User: The target is a phage-related protein from Desulfotalea psychrophila: MMGMKWKISFYSEKVEKRTLAFSAGILANFIHIVDMMEDLGPSLGEPYTKAFGNGLFEIRARGKEGIGRSFFGTLKGREIIILHSFVKKSQKTPQKEIKVATKRLKKVK

The starting binder is a nanobody: QVQLQESGGGLVQAGGSLRLSCAASGTDFSKDFMGWYRQAPGKQREWVAGILPDGRTLYADFVKGRFTISRDNAKNTVFLQMNSLKPEDTAVYYCNRILLFNRGSRGPWGKGTQVTVSS

Where is the site?

Advisor: It centers on a helical face of the target, where hydrophobic L20, A24, L27, A28, F30 and I31 lie alongside H32, D35 and E38. Target strands add K7, S9, F10, E79 and I81. Numbering is sequential along each chain, not by an antibody scheme. Every structure and outcome here is predicted, and none is measured.

User: Binder F101 rests against target F10, S12 and E13, while binder S105 has no steady partner. Which way does F101R/S105F shift affinity?

Advisor: Neither way; predicted affinity is about unchanged, so the start remains the working design. R101 forms salt bridges with target E13 and E16, F105 meets target K7, and binder Y37 gains a hydrogen bond to target D35. These gains may just offset the lost aromatic packing.

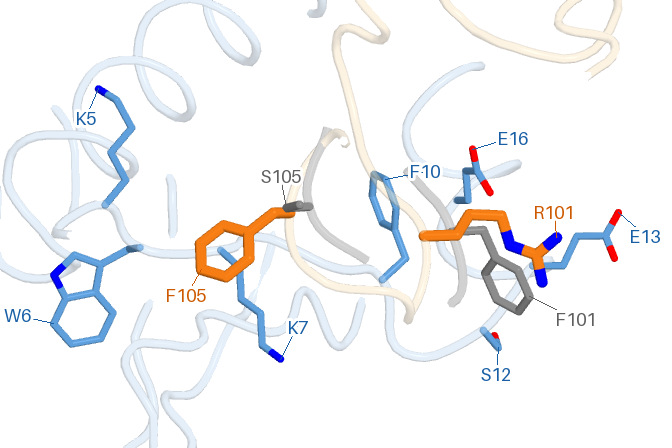
F101R/S105F, with old side chains gray, new ones orange, and target residues including K7, E13 and E16 blue. Dashes in these pictures mark polar contacts in a single prediction; the description keeps to bonds found in a majority of the models.

User: Binder R56 hydrogen-bonds to the target's L20 backbone, and I98 contacts target I31. Is R56Y/I98L a weaker or stronger partner?

Advisor: Much weaker, the prediction suggests. No reliable pose emerges. Losing arginine's backbone bond is a plausible cause, but the two mutations cannot be separated.

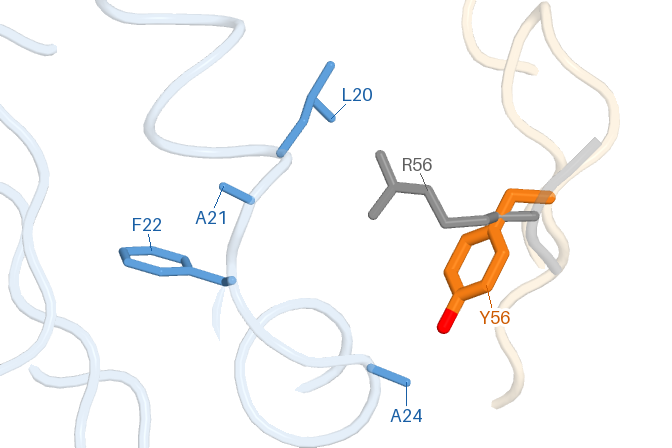
R56Y beside target L20, A21, F22 and A24.

User: In CDR2, L52 touches target L20, and L58 covers target A24 and L27. Does L52V/L58D compromise binding?

Advisor: Yes, predicted binding suffers badly. The binder cannot be placed with confidence, possibly because aspartate is costly to bury against a hydrophobic helix.

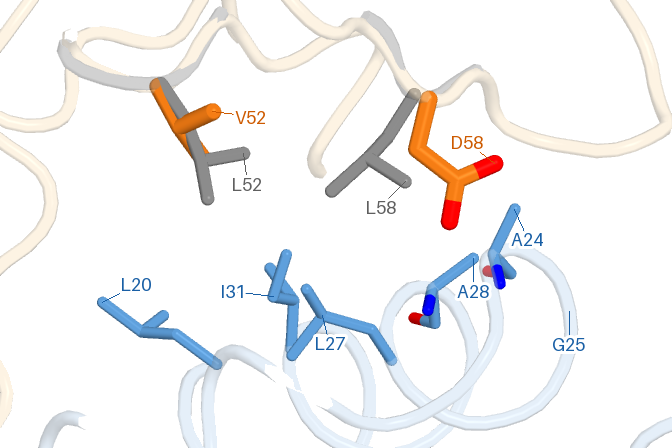
L52V/L58D laid onto the earlier pose, near target L20, A24 and L27.

User: L52A/L100H changes that same L52, plus binder L100, which grazes target I8 and E16. What is the consequence?

Advisor: None, as modelled. A52 lets go of target L20, H100 skims target I8, S9 and F10, and binder F101 picks up target E16. Leucine at 52 seems dispensable here, which casts suspicion on L58D in the previous variant.

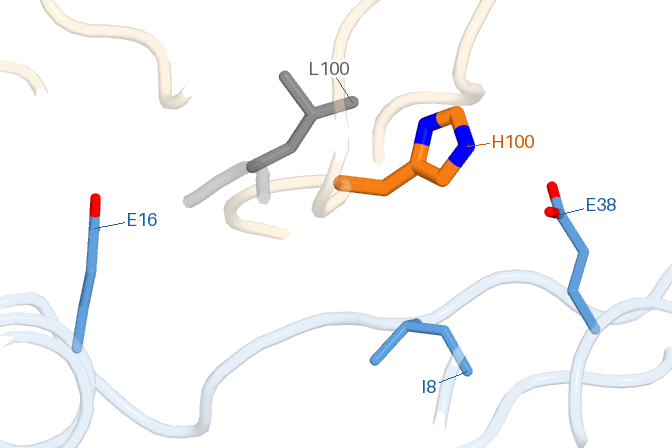
L100H with target I8, E16 and E38.

User: Binder R106 forms salt bridges with target D35 and E38, and F101 lies on target F10, S12 and E13. Where does F101E/R106N move affinity?

Advisor: It is expected to stay about level. The bridges vanish and the pose shifts, putting E101 against target S9 and F10, near the like charge of E16. Binder L99 leaves target F30, but L100 gains target F10 and L20, and N102 pairs backbones with target I8, which may compensate.

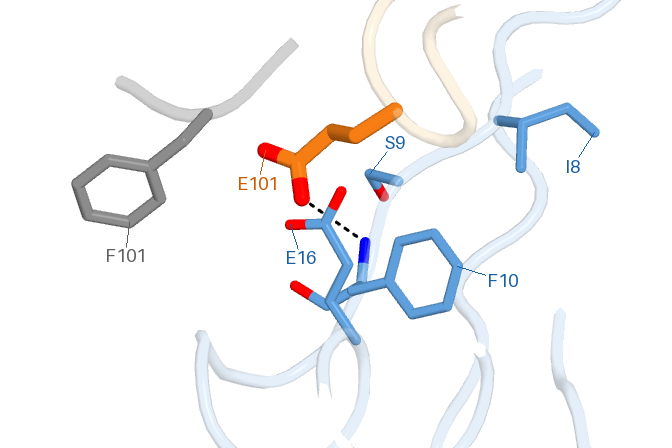
F101E near target S9, F10 and E16, with the old binder laid onto the new pose.

User: With L52 on target L20 and F101 on target F10, S12 and E13, does L52K/F101D make a weaker or stronger partner?

Advisor: Weaker, by prediction, and without a dependable pose. Both positions have tolerated other replacements, so the cause is uncertain; lysine's charge may sit poorly beside target L20.

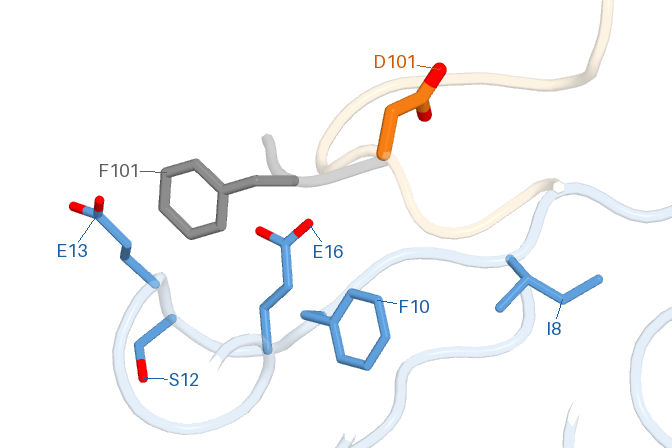
F101D among target F10, S12, E13 and E16.

User: F33 in CDR1 contacts target L20, L27 and I31, and L58 contacts target A24 and L27. Tell me if F33V/L58V compromises binding.

Advisor: It doesn't; predicted binding is far stronger, and this becomes the working design. V33 has no steady contact, while V58 covers target A24, L27 and A28. The pose shifts, and framework W47 gains packing with target H32 and D35, plus a backbone hydrogen bond to D35. Some contacts go, including binder R106's bridge to D35. The smaller side chains may let the framework settle against the helix, though neither mutation can take sole credit.

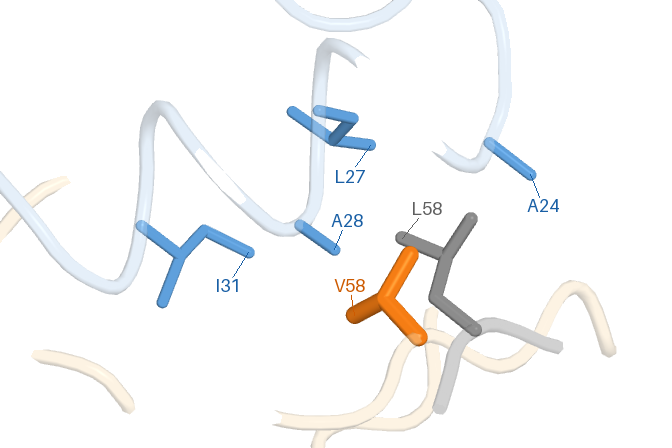
L58V beside target A24, L27, A28 and I31.

User: V58 now sits on target A24, L27 and A28, and I98 on target I31. What verdict describes V58E/I98T?

Advisor: Decline, and a large one is predicted. No trustworthy pose results. Both mutations bring polar groups to nonpolar surface, where they probably shed water without finding partners.

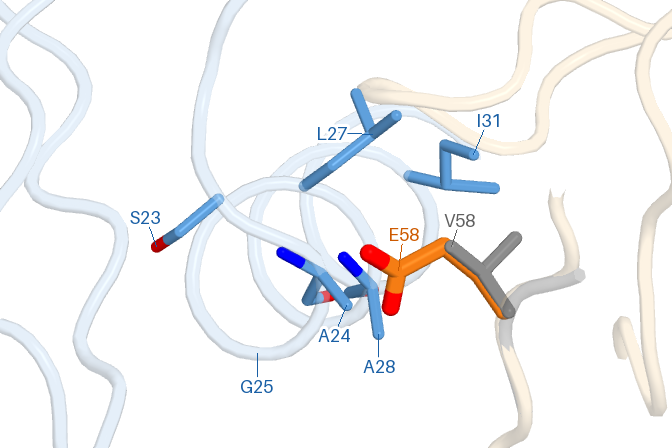
V58E laid onto the earlier pose, near target A24, L27 and A28.

User: R56V alone replaces the arginine bonded to the target's L20 backbone. Which direction does affinity take?

Advisor: Downward; computed affinity drops sharply. V56 holds no steady contact, the pose shifts, and binder L52 loses target L20, although V33 and L99 gain some packing. Valine's side chain cannot donate a hydrogen bond, so arginine likely anchors this edge.

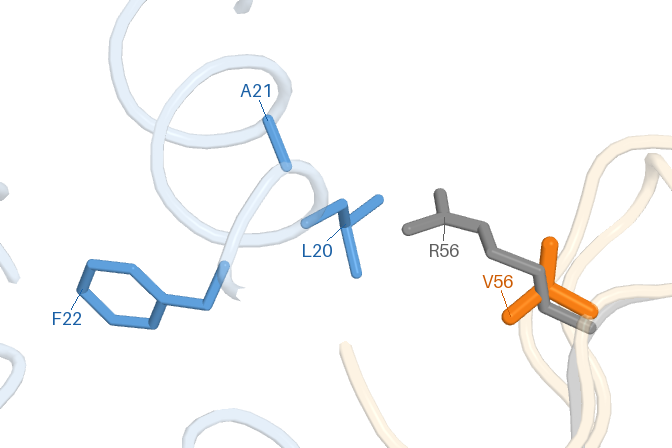
R56V next to target L20, A21 and F22.

User: In the working design's CDR3, L99 only brushes target E38, while F101 lies on target F10, L20, F30 and I31. Is L99F/F101S weaker or stronger?

Advisor: Stronger, it appears from the prediction, and it becomes the working design. F99 takes over that whole hydrophobic patch, S101 just reaches target E16, and binder V33 gains target L20. Binder L100 leaves target F10, F30 and V34. The ring may fit the patch better from position 99.

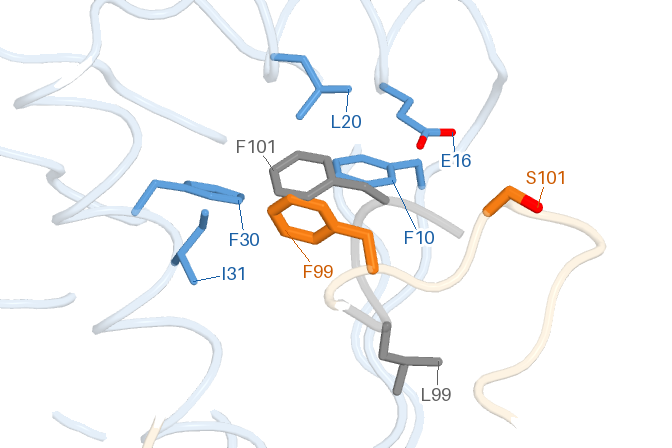
L99F/F101S near target F10, L20, F30 and I31, with the old binder laid onto the new pose.

User: F99 now fills that patch, and L100 leans on target K7 and I8. Does F99L/L100A compromise binding?

Advisor: Yes, modelled binding weakens. L99 keeps target F10 and F30 but misses L20 and I31, and A100 makes only glancing contacts. Leucine probably covers too little of the patch, though this pair alone cannot assign blame.

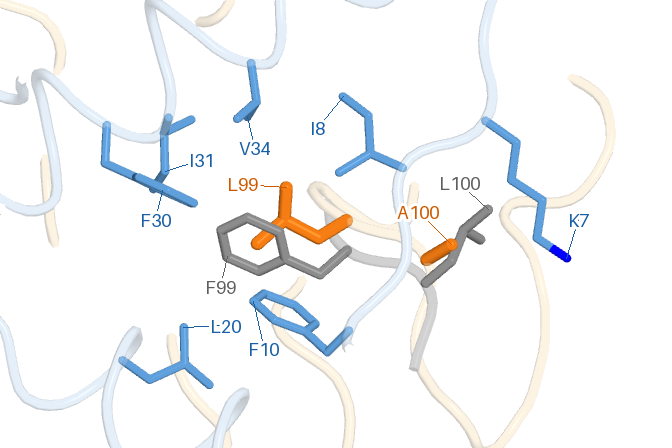
F99L/L100A with target K7, I8, F10 and F30.

User: V33 touches target L20, part of the patch under F99. Sum up V33A/F99R.

Advisor: Decline, predicted to be steep. Neither new residue keeps a steady contact, and binder W47 loses target H32 and D35. Binder L100 moves onto target L20 and F30, apparently a poor substitute for the ring. Charged arginine likely suits this greasy surface badly.

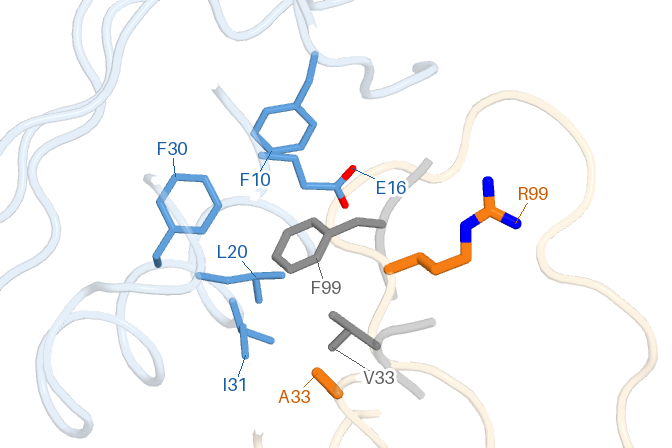
V33A/F99R near target F10, L20, F30 and I31.

User: R56 bonds to the backbone of target L20 and F22, and F99 occupies the patch. How does R56E/F99Y shift affinity?

Advisor: Far downward, by prediction, with no convincing pose. Glutamate cannot donate arginine's hydrogen bonds, and tyrosine may bury an unpaired hydroxyl. Either could be responsible.

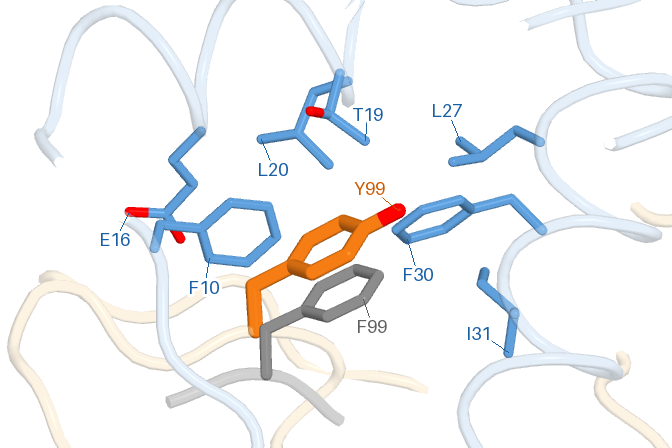
F99Y amid target F10, L20, F30 and I31.

User: V58F replaces the valine on target A24, L27 and A28. Is that a weaker or stronger partner?

Advisor: Much weaker, as computed. F58 contacts target L27, A28 and I31 but gives up A24, and binder W47 loses target H32. The ring seems too bulky for the close fit over the target's alanines.

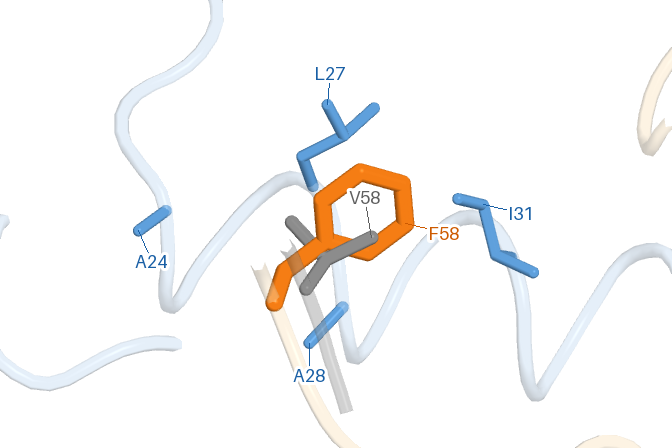
V58F beside target A24, L27, A28 and I31.

User: V58N/F99V alters both the valine over those alanines and the ring in the patch. Is binding compromised?

Advisor: Yes, severely, in the prediction. The pose is too uncertain to read contacts from. Asparagine is presumably too polar for its spot, and valine too short to span the patch.

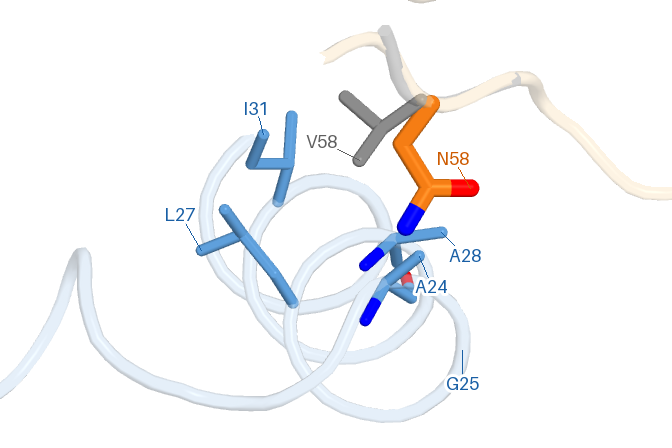
V58N laid onto the earlier pose, near target A24, L27 and A28.

User: Binder Y59 grazes target A28, and F99 covers target F10, L20, F30 and I31. A verdict on Y59K/F99L?

Advisor: Decline, as modelled. K59 still grazes target A28, but L99 hardly reaches target F10. The lost packing probably outweighs a new hydrogen bond from binder S101 to target E16.

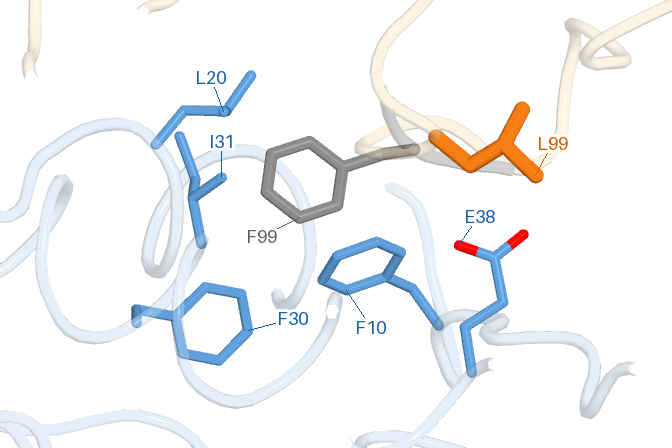
F99L with target F10, L20, F30 and I31.

User: V58 contacts target A24, L27 and A28, while S101 skims target E16. Predict the direction for V58I/S101L.

Advisor: Downward; affinity is expected to drop. L101 rests against target E16, I58 trades target A28 for I31, and binder W47 loses target H32. The resemblance to V58F suggests that even one extra carbon disturbs the fit, though S101L may contribute.

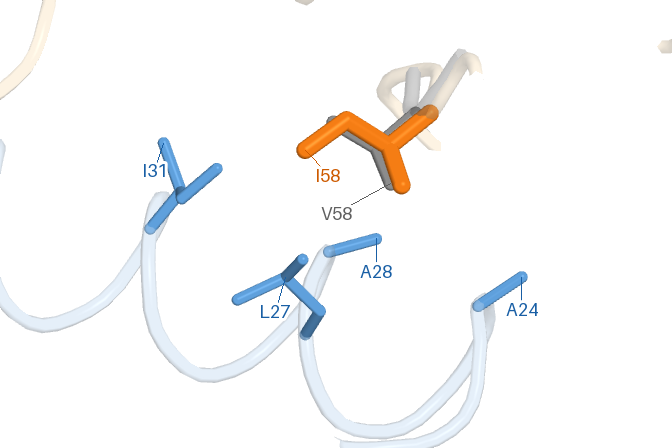
V58I against target A24, L27, A28 and I31.

User: F99M/S101R replaces the ring in the patch and the serine near target E16. Weaker or stronger?

Advisor: Weaker, the prediction indicates. M99 touches the same target residues as phenylalanine, R101 brushes target F10 and E16, and binder R103 gains target I81. The contacts don't explain the loss; perhaps a flexible chain fills the patch less snugly than a rigid ring.

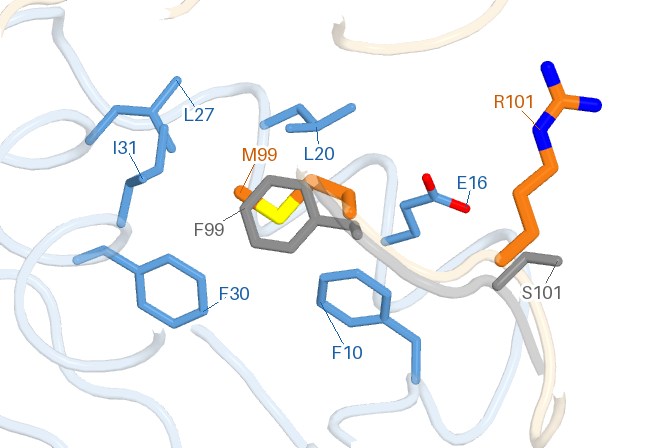
F99M/S101R near target F10, E16, L20 and F30.

User: Binder L100 lies against target K7 and I8. Tell me if L100A alone compromises binding.

Advisor: It doesn't; it strengthens predicted binding and becomes the working design. A100 has no steady contact and F99 loses target L20, but binder R103 gains a backbone hydrogen bond to target K7. A smaller side chain may let CDR3 settle along the strand. This also points to F99L as the liability in F99L/L100A.

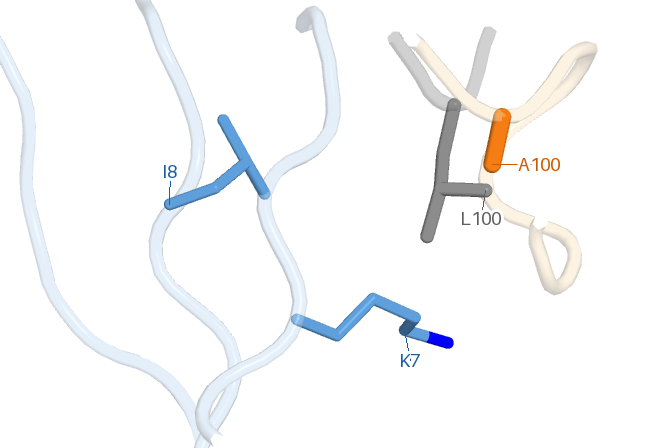
L100A beside target K7 and I8.

User: Which design is best overall?

Advisor: The one carrying F33V/L58V/L99F/L100A/F101S, predicted to bind far better than the start, with a confidently modelled interface: QVQLQESGGGLVQAGGSLRLSCAASGTDFSKDVMGWYRQAPGKQREWVAGILPDGRTVYADFVKGRFTISRDNAKNTVFLQMNSLKPEDTAVYYCNRIFASNRGSRGPWGKGTQVTVSS

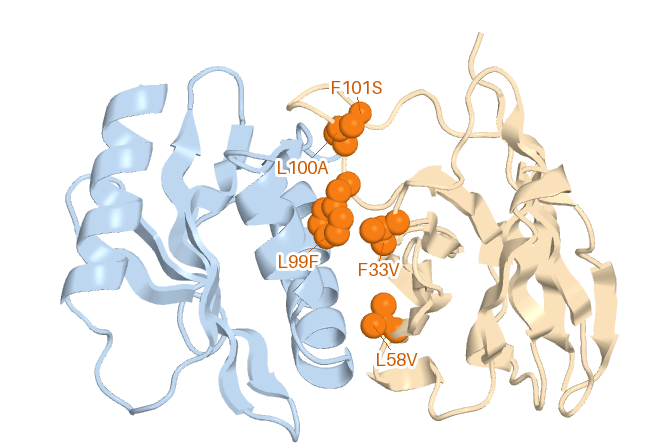
The final complex, with the target pale blue, the binder pale orange, and side chains that differ from the start as orange spheres.

User: What does this target want from a binder?

Advisor: The predictions favor a closely fitted hydrophobic center with polar anchors around it. Binder position 99 does best with phenylalanine, on target F10, F30 and I31. Position 58 favors a small nonpolar side chain over target A24, L27 and A28; valines there and at 33 seem to let framework W47 reach target H32 and D35. Binder I98 adds packing on target I31.

At the edges, the predictions favor arginine at 56 for its bond to the target's L20 backbone, and small residues at 100 and 101 once F99 is present. Binder R103 and R106 form salt bridges with target E79 and E38 respectively, though neither is tested alone.

The changes to avoid are removing R56, putting bulk at 58 and shrinking F99. Polar or charged residues at 58 or 99 also look unfavorable, although that evidence comes only from paired mutations.